Side-chain replacements in a nanobody designed against 3-oxoacyl-ACP reductase

The target, a bacterial 3-oxoacyl-ACP reductase or possibly one domain of it: MGFSADTLRDRVAIVTGASQGIGRAIAVELARVGAHVVACSRRPGALEPVADAVRAEGRRALAVACDVGDARQVDHAVGRTMDTFGRIDLLVNNAG

The starting nanobody: EVQLVESGGGLVQAGGSLRLSCVASGITVKDTGIAWYRQPPGNERDWVATISPKRKYYADSVKGRFTVSRDNAKNTLYLQMNSLEPEDTATYYCWDEFRVIWGQGTLVTVSS

Backbone model:
Amino acid sequence: MGFSADTLRDRVAIVTGASQGIGRAIAVELARVGAHVVACSRRPGALEPVADAVRAEGRRALAVACDVGDARQVDHAVGRTMDTFGRIDLLVNNAG
Amino acid sequence: EVQLVESGGGLVQAGGSLRLSCVASGITVKDTGIAWYRQPPGNERDWVATISPKRKYYADSVKGRFTVSRDNAKNTLYLQMNSLEPEDTATYYCWDEFRVIWGQGTLVTVSS
């Protein structure tokens, strides 16, 4: 990888559609370069492997259910991010 | 080890009330976000409500009828469910967003 592990140090990323595929890969790579990750999926039980992988990179993870088509669930995910980390630096909108 | 244990489910008539409990161990409920989900028969788990150190959040389907709260001394979360409808019939689960852990669930059946 051409990026250092400090590239996004202590930045906070929300990744939607994070339970599998490209979204999962993005979530883990963001952690590898220093970001804390809020992983979102319609099925929050499927987020355990992603949260584990983010923590294996030495970063914090939050697993939040979020159907991006439901404004209340989006507000919930954003709110939990702000409650936990106090910031949002990056949104990866992969759901969909 | 982190555990979440739900209780308080049962059979109730429409219009009635129930109070669910979620007793936590291995975590401190005042410091984390814990959510209630429900799984109606034959369906997937749906988000119901979340309590965090700072705020409470509710799904549209329960707002105004359900209240989430916690008792820090007992390390317990509560879901007060009022004006229950048959559509509220489900197994109710606690969820720890941080540890990504479910409780075992407690069944609520609302009869018409």

The site spanned two target helices and the strand between them. In the starting model, the binder's CDR2 lay against the helix carrying H76, R80 and D83, while CDR3 met the strand around target A63 and the helix carrying P44 and E48. Numbering is sequential along each chain, and every replacement is in the binder. All structures and binding effects here were computed, and none was measured.

Design 1, K54N + Y57N, made the modelled interaction much weaker than at the start. Binder K54 had rested against target D83, while Y57 lay across H76, G79 and R80 and hydrogen-bonded to D83 and the G79 backbone. Asparagine has neither lysine's charge nor tyrosine's broad ring, but the variant had no reliable pose to show which loss mattered.

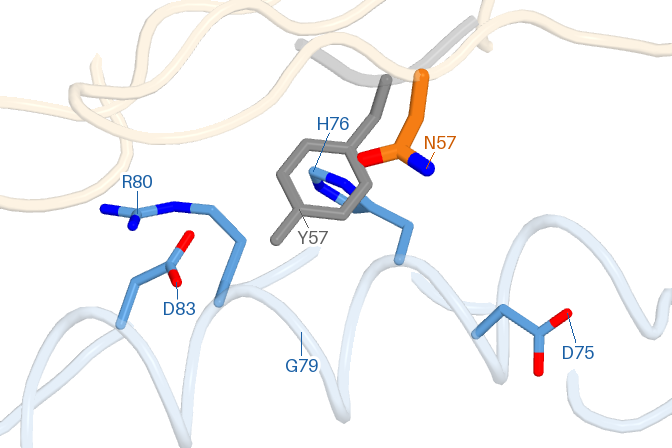
Y57N near target H76, G79, R80 and D83, with the old side chain gray, the new one orange and target residues blue. These views use one predicted model apiece and draw its polar contacts as dashes; the text goes by what most predictions agree on, which may be fewer bonds.

With G33L + S52F + Y58L, design 2 gave a much weaker modelled interaction. Binder S52 had touched target R80 and hydrogen-bonded to D83, while G33 and Y58 only grazed R80 and R72, respectively. Phenylalanine cannot make serine's bond, and the added bulk may have crowded the helix, though the placement was too uncertain to tell.

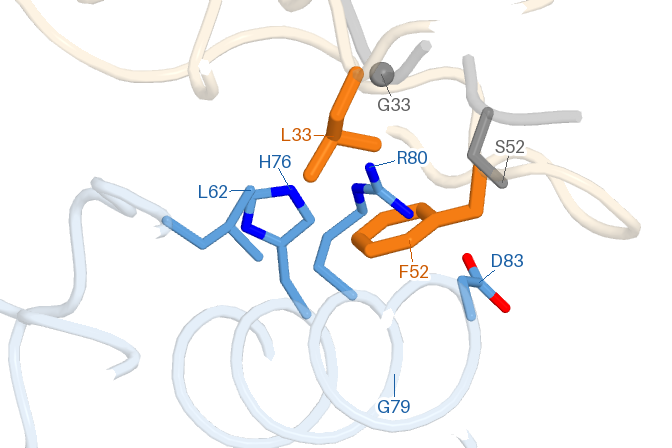
S52F + G33L laid onto the earlier pose, near target H76, R80 and D83.

Design 3 tried Y57R + Y58W, and the modelled interaction weakened sharply. Arginine at binder position 57 could in principle pair with target D83, but it would give up the ring's packing and bring positive charge near R80. No dependable pose emerged, and the larger ring at 58 may also have contributed.

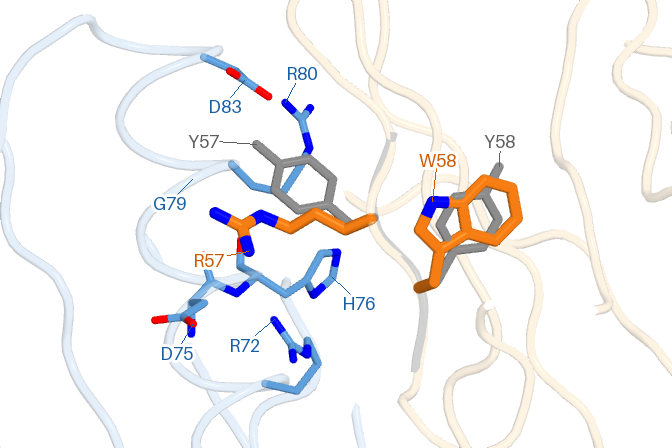
Y57R + Y58W laid onto the earlier pose, near target R72, H76, R80 and D83.

The pair T50I + V100S in design 4 left the modelled interaction far weaker. Binder T50 had packed against and hydrogen-bonded to target H76, and V100 had touched E48 and A63. Isoleucine removed a hydroxyl at one spot and serine reduced the nonpolar surface at the other. Without a trustworthy pose, neither could be singled out.

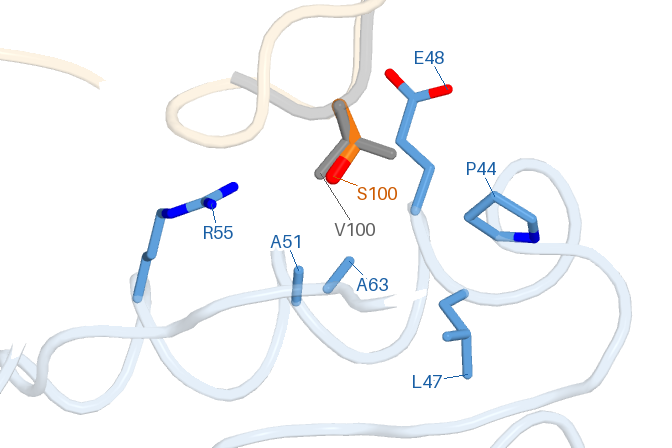
V100S near target E48, A51 and A63.

Design 5, T50W + E97V, also weakened the modelled interaction greatly and could not be placed with confidence. Binder E97 had touched target L62, formed a salt bridge with R80 and bonded backbone to backbone with A63. Valine cannot supply that salt bridge, and tryptophan may have been too large beside H76.

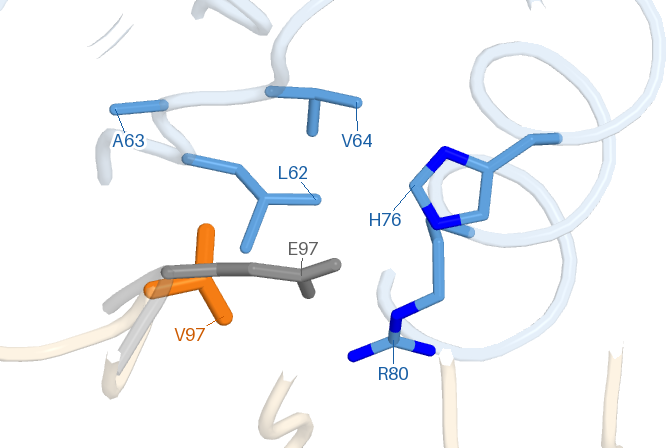
E97V laid onto the earlier pose, near target L62, A63 and R80.

For R55M + F98V, design 6, the modelled interaction was essentially unchanged. Binder R55 lost its salt bridge to target D83, which methionine only brushed, and K54 stopped packing there too. V98 kept the hydrogen bond to the target's own R55, since it came from the binder backbone. Either the salt bridge and the phenyl ring were both dispensable, or their effects cancelled. The starting sequence remained the best design so far.

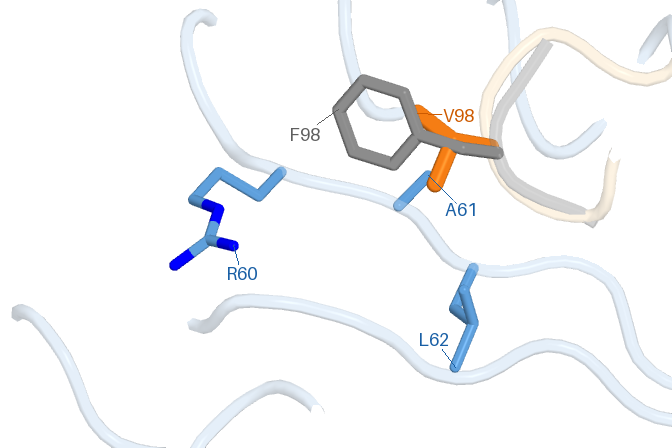
F98V near target R60, A61 and L62.

Design 7 combined F98V + V100A, and the modelled interaction got stronger. Binder V98 again kept the backbone bond to target R55. A100 still touched E48 but no longer A63, and binder E97 came away from L62. Smaller side chains may have let CDR3 settle more comfortably, although the lost contacts did not explain the gain. This became the best design so far, and both replacements were carried forward.

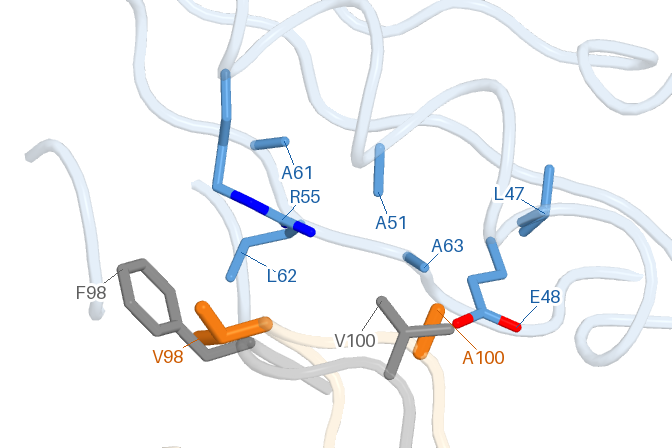
V100A + F98V near target E48, R55, L62 and A63.

Built on design 7, design 8 added K54Q + R55D + E97G and had a much weaker modelled interaction, with no reliable pose. The binder lost its positive charges near target D83, gained an acid that could repel it, and gave up the salt bridge to R80. Glycine may also have loosened the backbone that paired with A63.

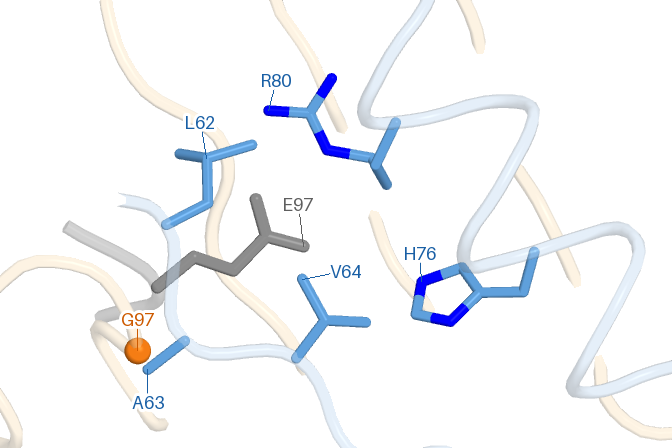
E97G laid onto the earlier pose, near target L62, A63 and R80.

In design 9, Y57S + Y58L weakened the modelled interaction considerably. Neither new residue held a steady contact, so the tyrosine's coverage of target H76, G79 and R80 disappeared. Binder S52 also lost its bond to D83, and W47 left R72. New links from binder E44 to target R42 and from binder E97 to H76 apparently could not compensate.

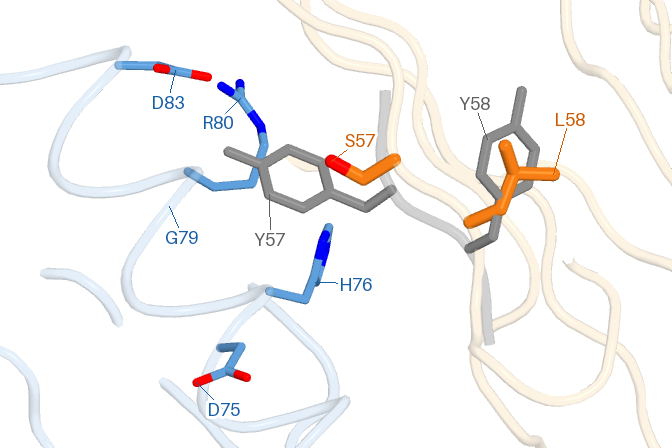
Y57S + Y58L near target H76, G79, R80 and D83.

Design 10 brought T50A + S52P + Y57F, and the modelled interaction became far weaker. These replacements stripped the binder hydroxyls that had bonded to target H76, D83 and the G79 backbone, and proline also constrained the loop. Keeping a ring at 57 was not enough in this combination, which had no convincing pose.

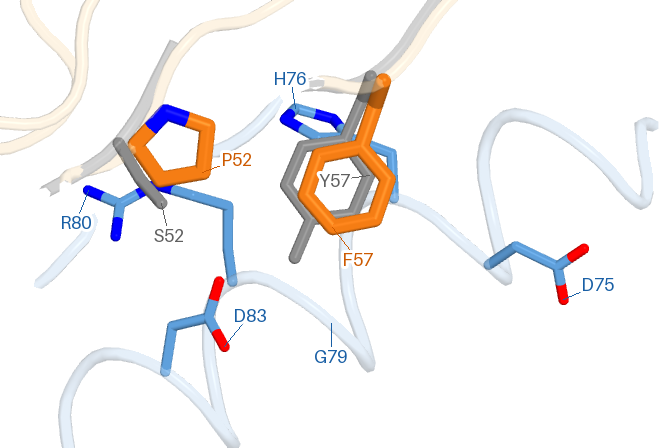
Y57F + S52P near target H76, G79, R80 and D83.

S52D + A100L, design 11, produced a much weaker modelled interaction. Binder D52 gained a salt bridge to target R80 but sat close to the like-charged D83, serine's former partner. L100 reached beyond E48 to L47, A51 and A63, while binder W47 lost R72. Repulsion or a shift forced by the leucine could have outweighed the added contacts.

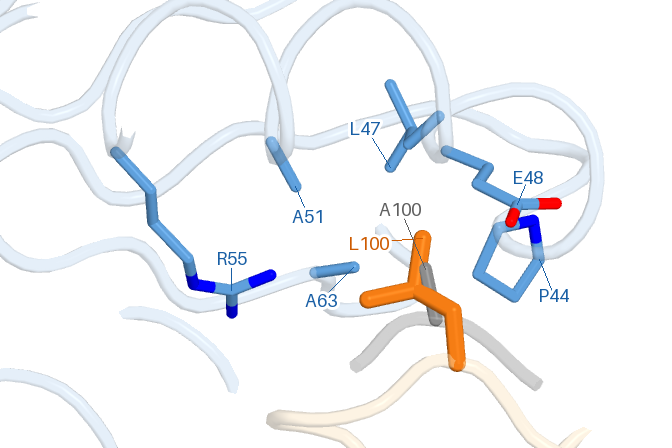
A100L near target L47, E48, A51 and A63.

Design 12 carried G33V + I101F and was far weaker in its modelled interaction. Binder V33 packed against target R80, which glycine had only grazed, and F101 remained as marginal to E48 as isoleucine had been. Target R72 lost binder W47 and gained packing from D60. These modest changes did not account for so large a drop.

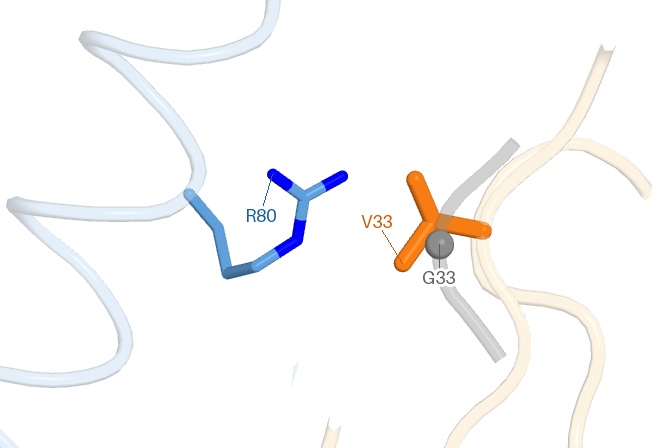
G33V beside target R80.

With T32S + E97D, design 13 strengthened the modelled interaction. Binder position 32 had no steady contact before or after. D97 kept the salt bridge to target R80 and the backbone bond to A63, while trading packing on R80 for L62. Binder W47 gained a hydrogen bond to H76, and W95 left P44. The shorter acid may have fitted better, though an indirect effect of T32S was possible. Both were kept in the new best design so far.

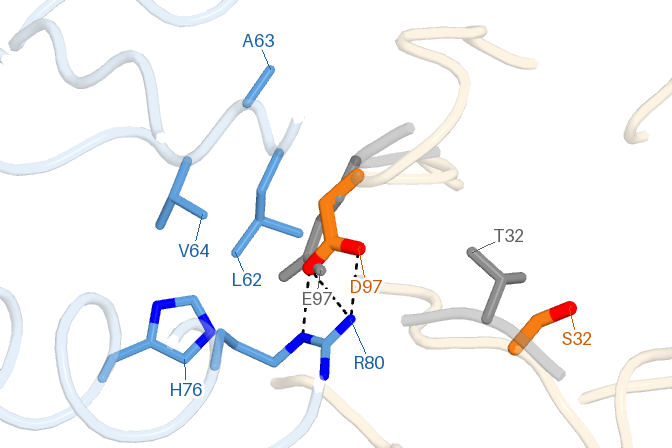
E97D + T32S near target L62, A63 and R80.

Design 14 added R55N + Y57I + A100K to design 13, making the modelled interaction much weaker. It removed binder R55's salt bridge to target D83 along with the tyrosine's ring and hydrogen bonds. Lysine at 100 might have paired with target E48, but there was no credible pose to support that.

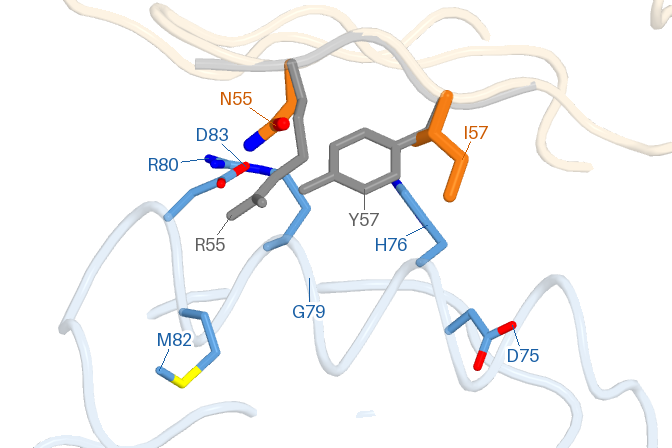
Y57I + R55N laid onto the earlier pose, near target H76, G79, R80 and D83.

The modelled interaction grew stronger with D31H + T50I + S52D in design 15. Binder position 31, previously without a steady contact, now bonded through its backbone to target R80. I50 gave up threonine's bond to H76 but packed on both Q73 and H76. D52 hydrogen-bonded to H76 and touched R80, though it lay near D83, which gained a salt bridge from binder K54. Binder Y37 moved its hydrogen bond from the target's A65 backbone to that of R42, and W47 left H76.

T50I and S52D had each appeared in a much weaker design, so context seemed to matter. Plausibly, D52 took over the polar role at H76 and freed position 50 to be nonpolar. All three replacements went forward in the best design so far.

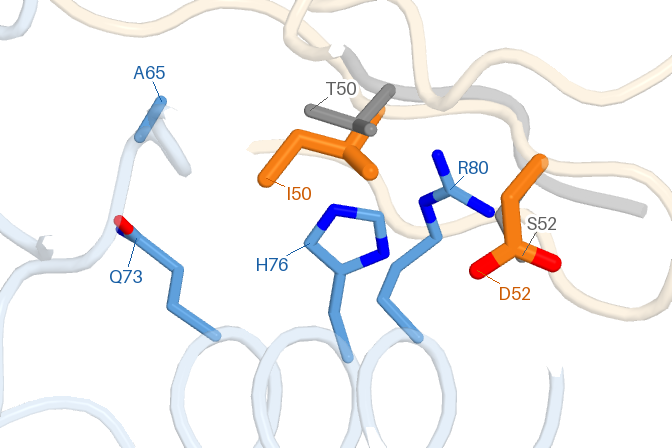
S52D + T50I near target Q73, H76 and R80, with the old binder laid onto the new pose.

Design 16, H31Y + D52Q, had a far weaker modelled interaction than design 15. Binder Y31 lost the backbone bond to target R80. Q52 bonded to both the side chain and backbone of H76 and removed the charge conflict with D83, yet binder K54 stopped packing on D83. Binder R55 gained a salt bridge to D75 but lost its bond to G79, and Y37 lost its bond to R42. The rearrangement seemingly cost more than it gained.

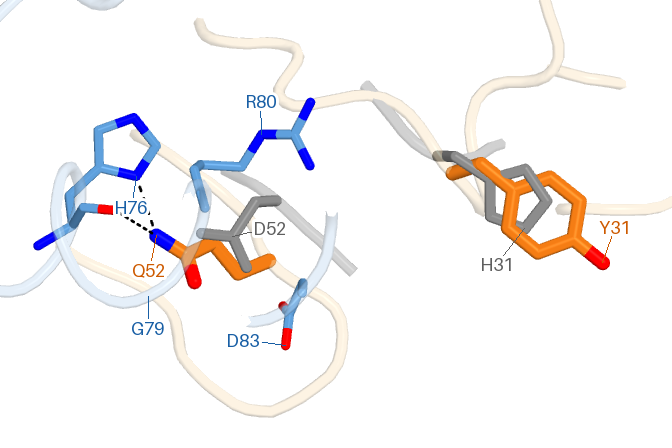
D52Q + H31Y near target H76, G79, R80 and D83.

After I50V + D52P + Y58F in design 17, the modelled interaction was much weaker. Binder V50 no longer reached target Q73, and P52 touched H76 without bonding to it or contacting R80. Position 58 lost the backbone bond it had by then formed with R72. Binder W47 also left R72, while K63 brought a like charge near it, suggesting a poorer fit along this helix.

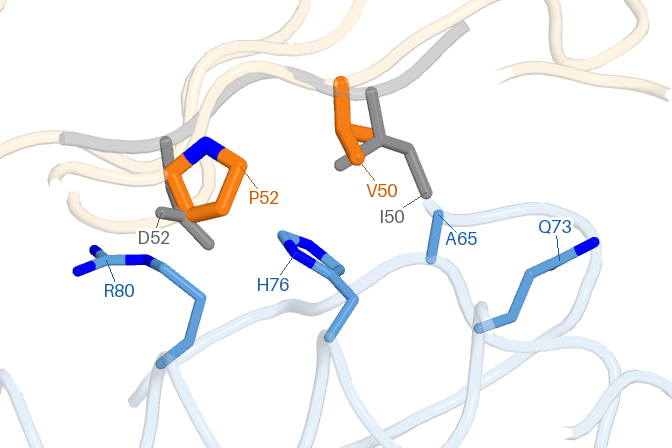
D52P + I50V near target Q73, H76 and R80.

Design 18 made the replacements H31D + D52S + V98E, which weakened the modelled interaction substantially. The binder backbone at 31 and 98 kept its bonds to target R80 and R55, respectively, and E98 added packing on L62. S52, however, touched only R80, leaving H76 without a hydrogen bond from either 50 or 52. That fitted the idea that I50 depended on D52, though the other replacements could have contributed.

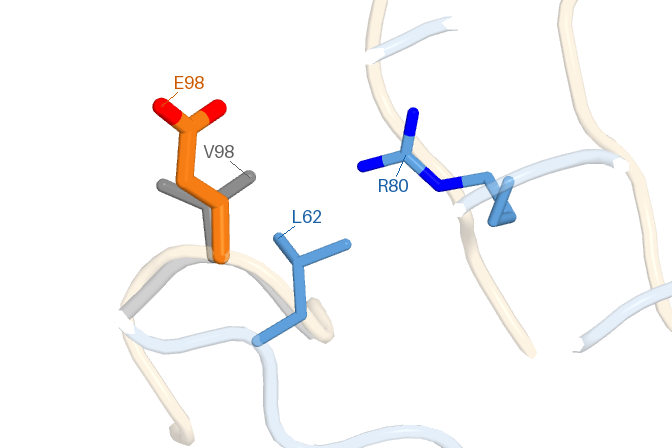
V98E near target L62 and R80.

Design 15 was the best overall, with a confidently modelled interface and a predicted interaction far stronger than at the start. It carried D31H + T32S + T50I + S52D + E97D + F98V + V100A.

Its sequence: EVQLVESGGGLVQAGGSLRLSCVASGITVKHSGIAWYRQPPGNERDWVAIIDPKRKYYADSVKGRFTVSRDNAKNTLYLQMNSLEPEDTATYYCWDDVRAIWGQGTLVTVSS

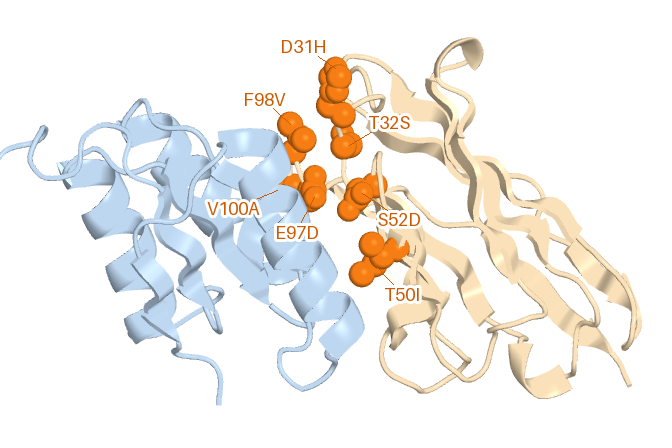
The whole final complex, with the target pale blue, the binder pale orange and side chains that differ from the start as orange spheres.

Since replacements always came in groups, the lessons for individual positions are inferences. Along the target helix from R72 to D83, the predictions favor tyrosine at binder 57, which in the final model had shifted to pack on R72, D75 and H76 and hydrogen-bond to D75. They also favor a hydrogen-bond partner for H76, best supplied here by D52 beside a nonpolar I50, although such a bond alone did not rescue the Q52 design. Binder K54 and R55 complemented target D83, though the arginine looked replaceable in one design.

Along the strand, the predictions favor an acid at binder 97 to pair with target R80 while its backbone bonds to A63, with aspartate in the best design. Compact V98 and A100 suited the neighboring positions. Binder Y37, W95 and W102 covered the patch around target P44, while E44 and D60 paired with target R43 and R72, but none of these was varied.

The changes to avoid, on these predictions, are replacing binder Y57, removing the acid at 97, putting proline at 52, and adding bulk at 33 or 100. Extra contacts did not by themselves mean a stronger modelled interaction, and positions 50 and 52 are best judged together.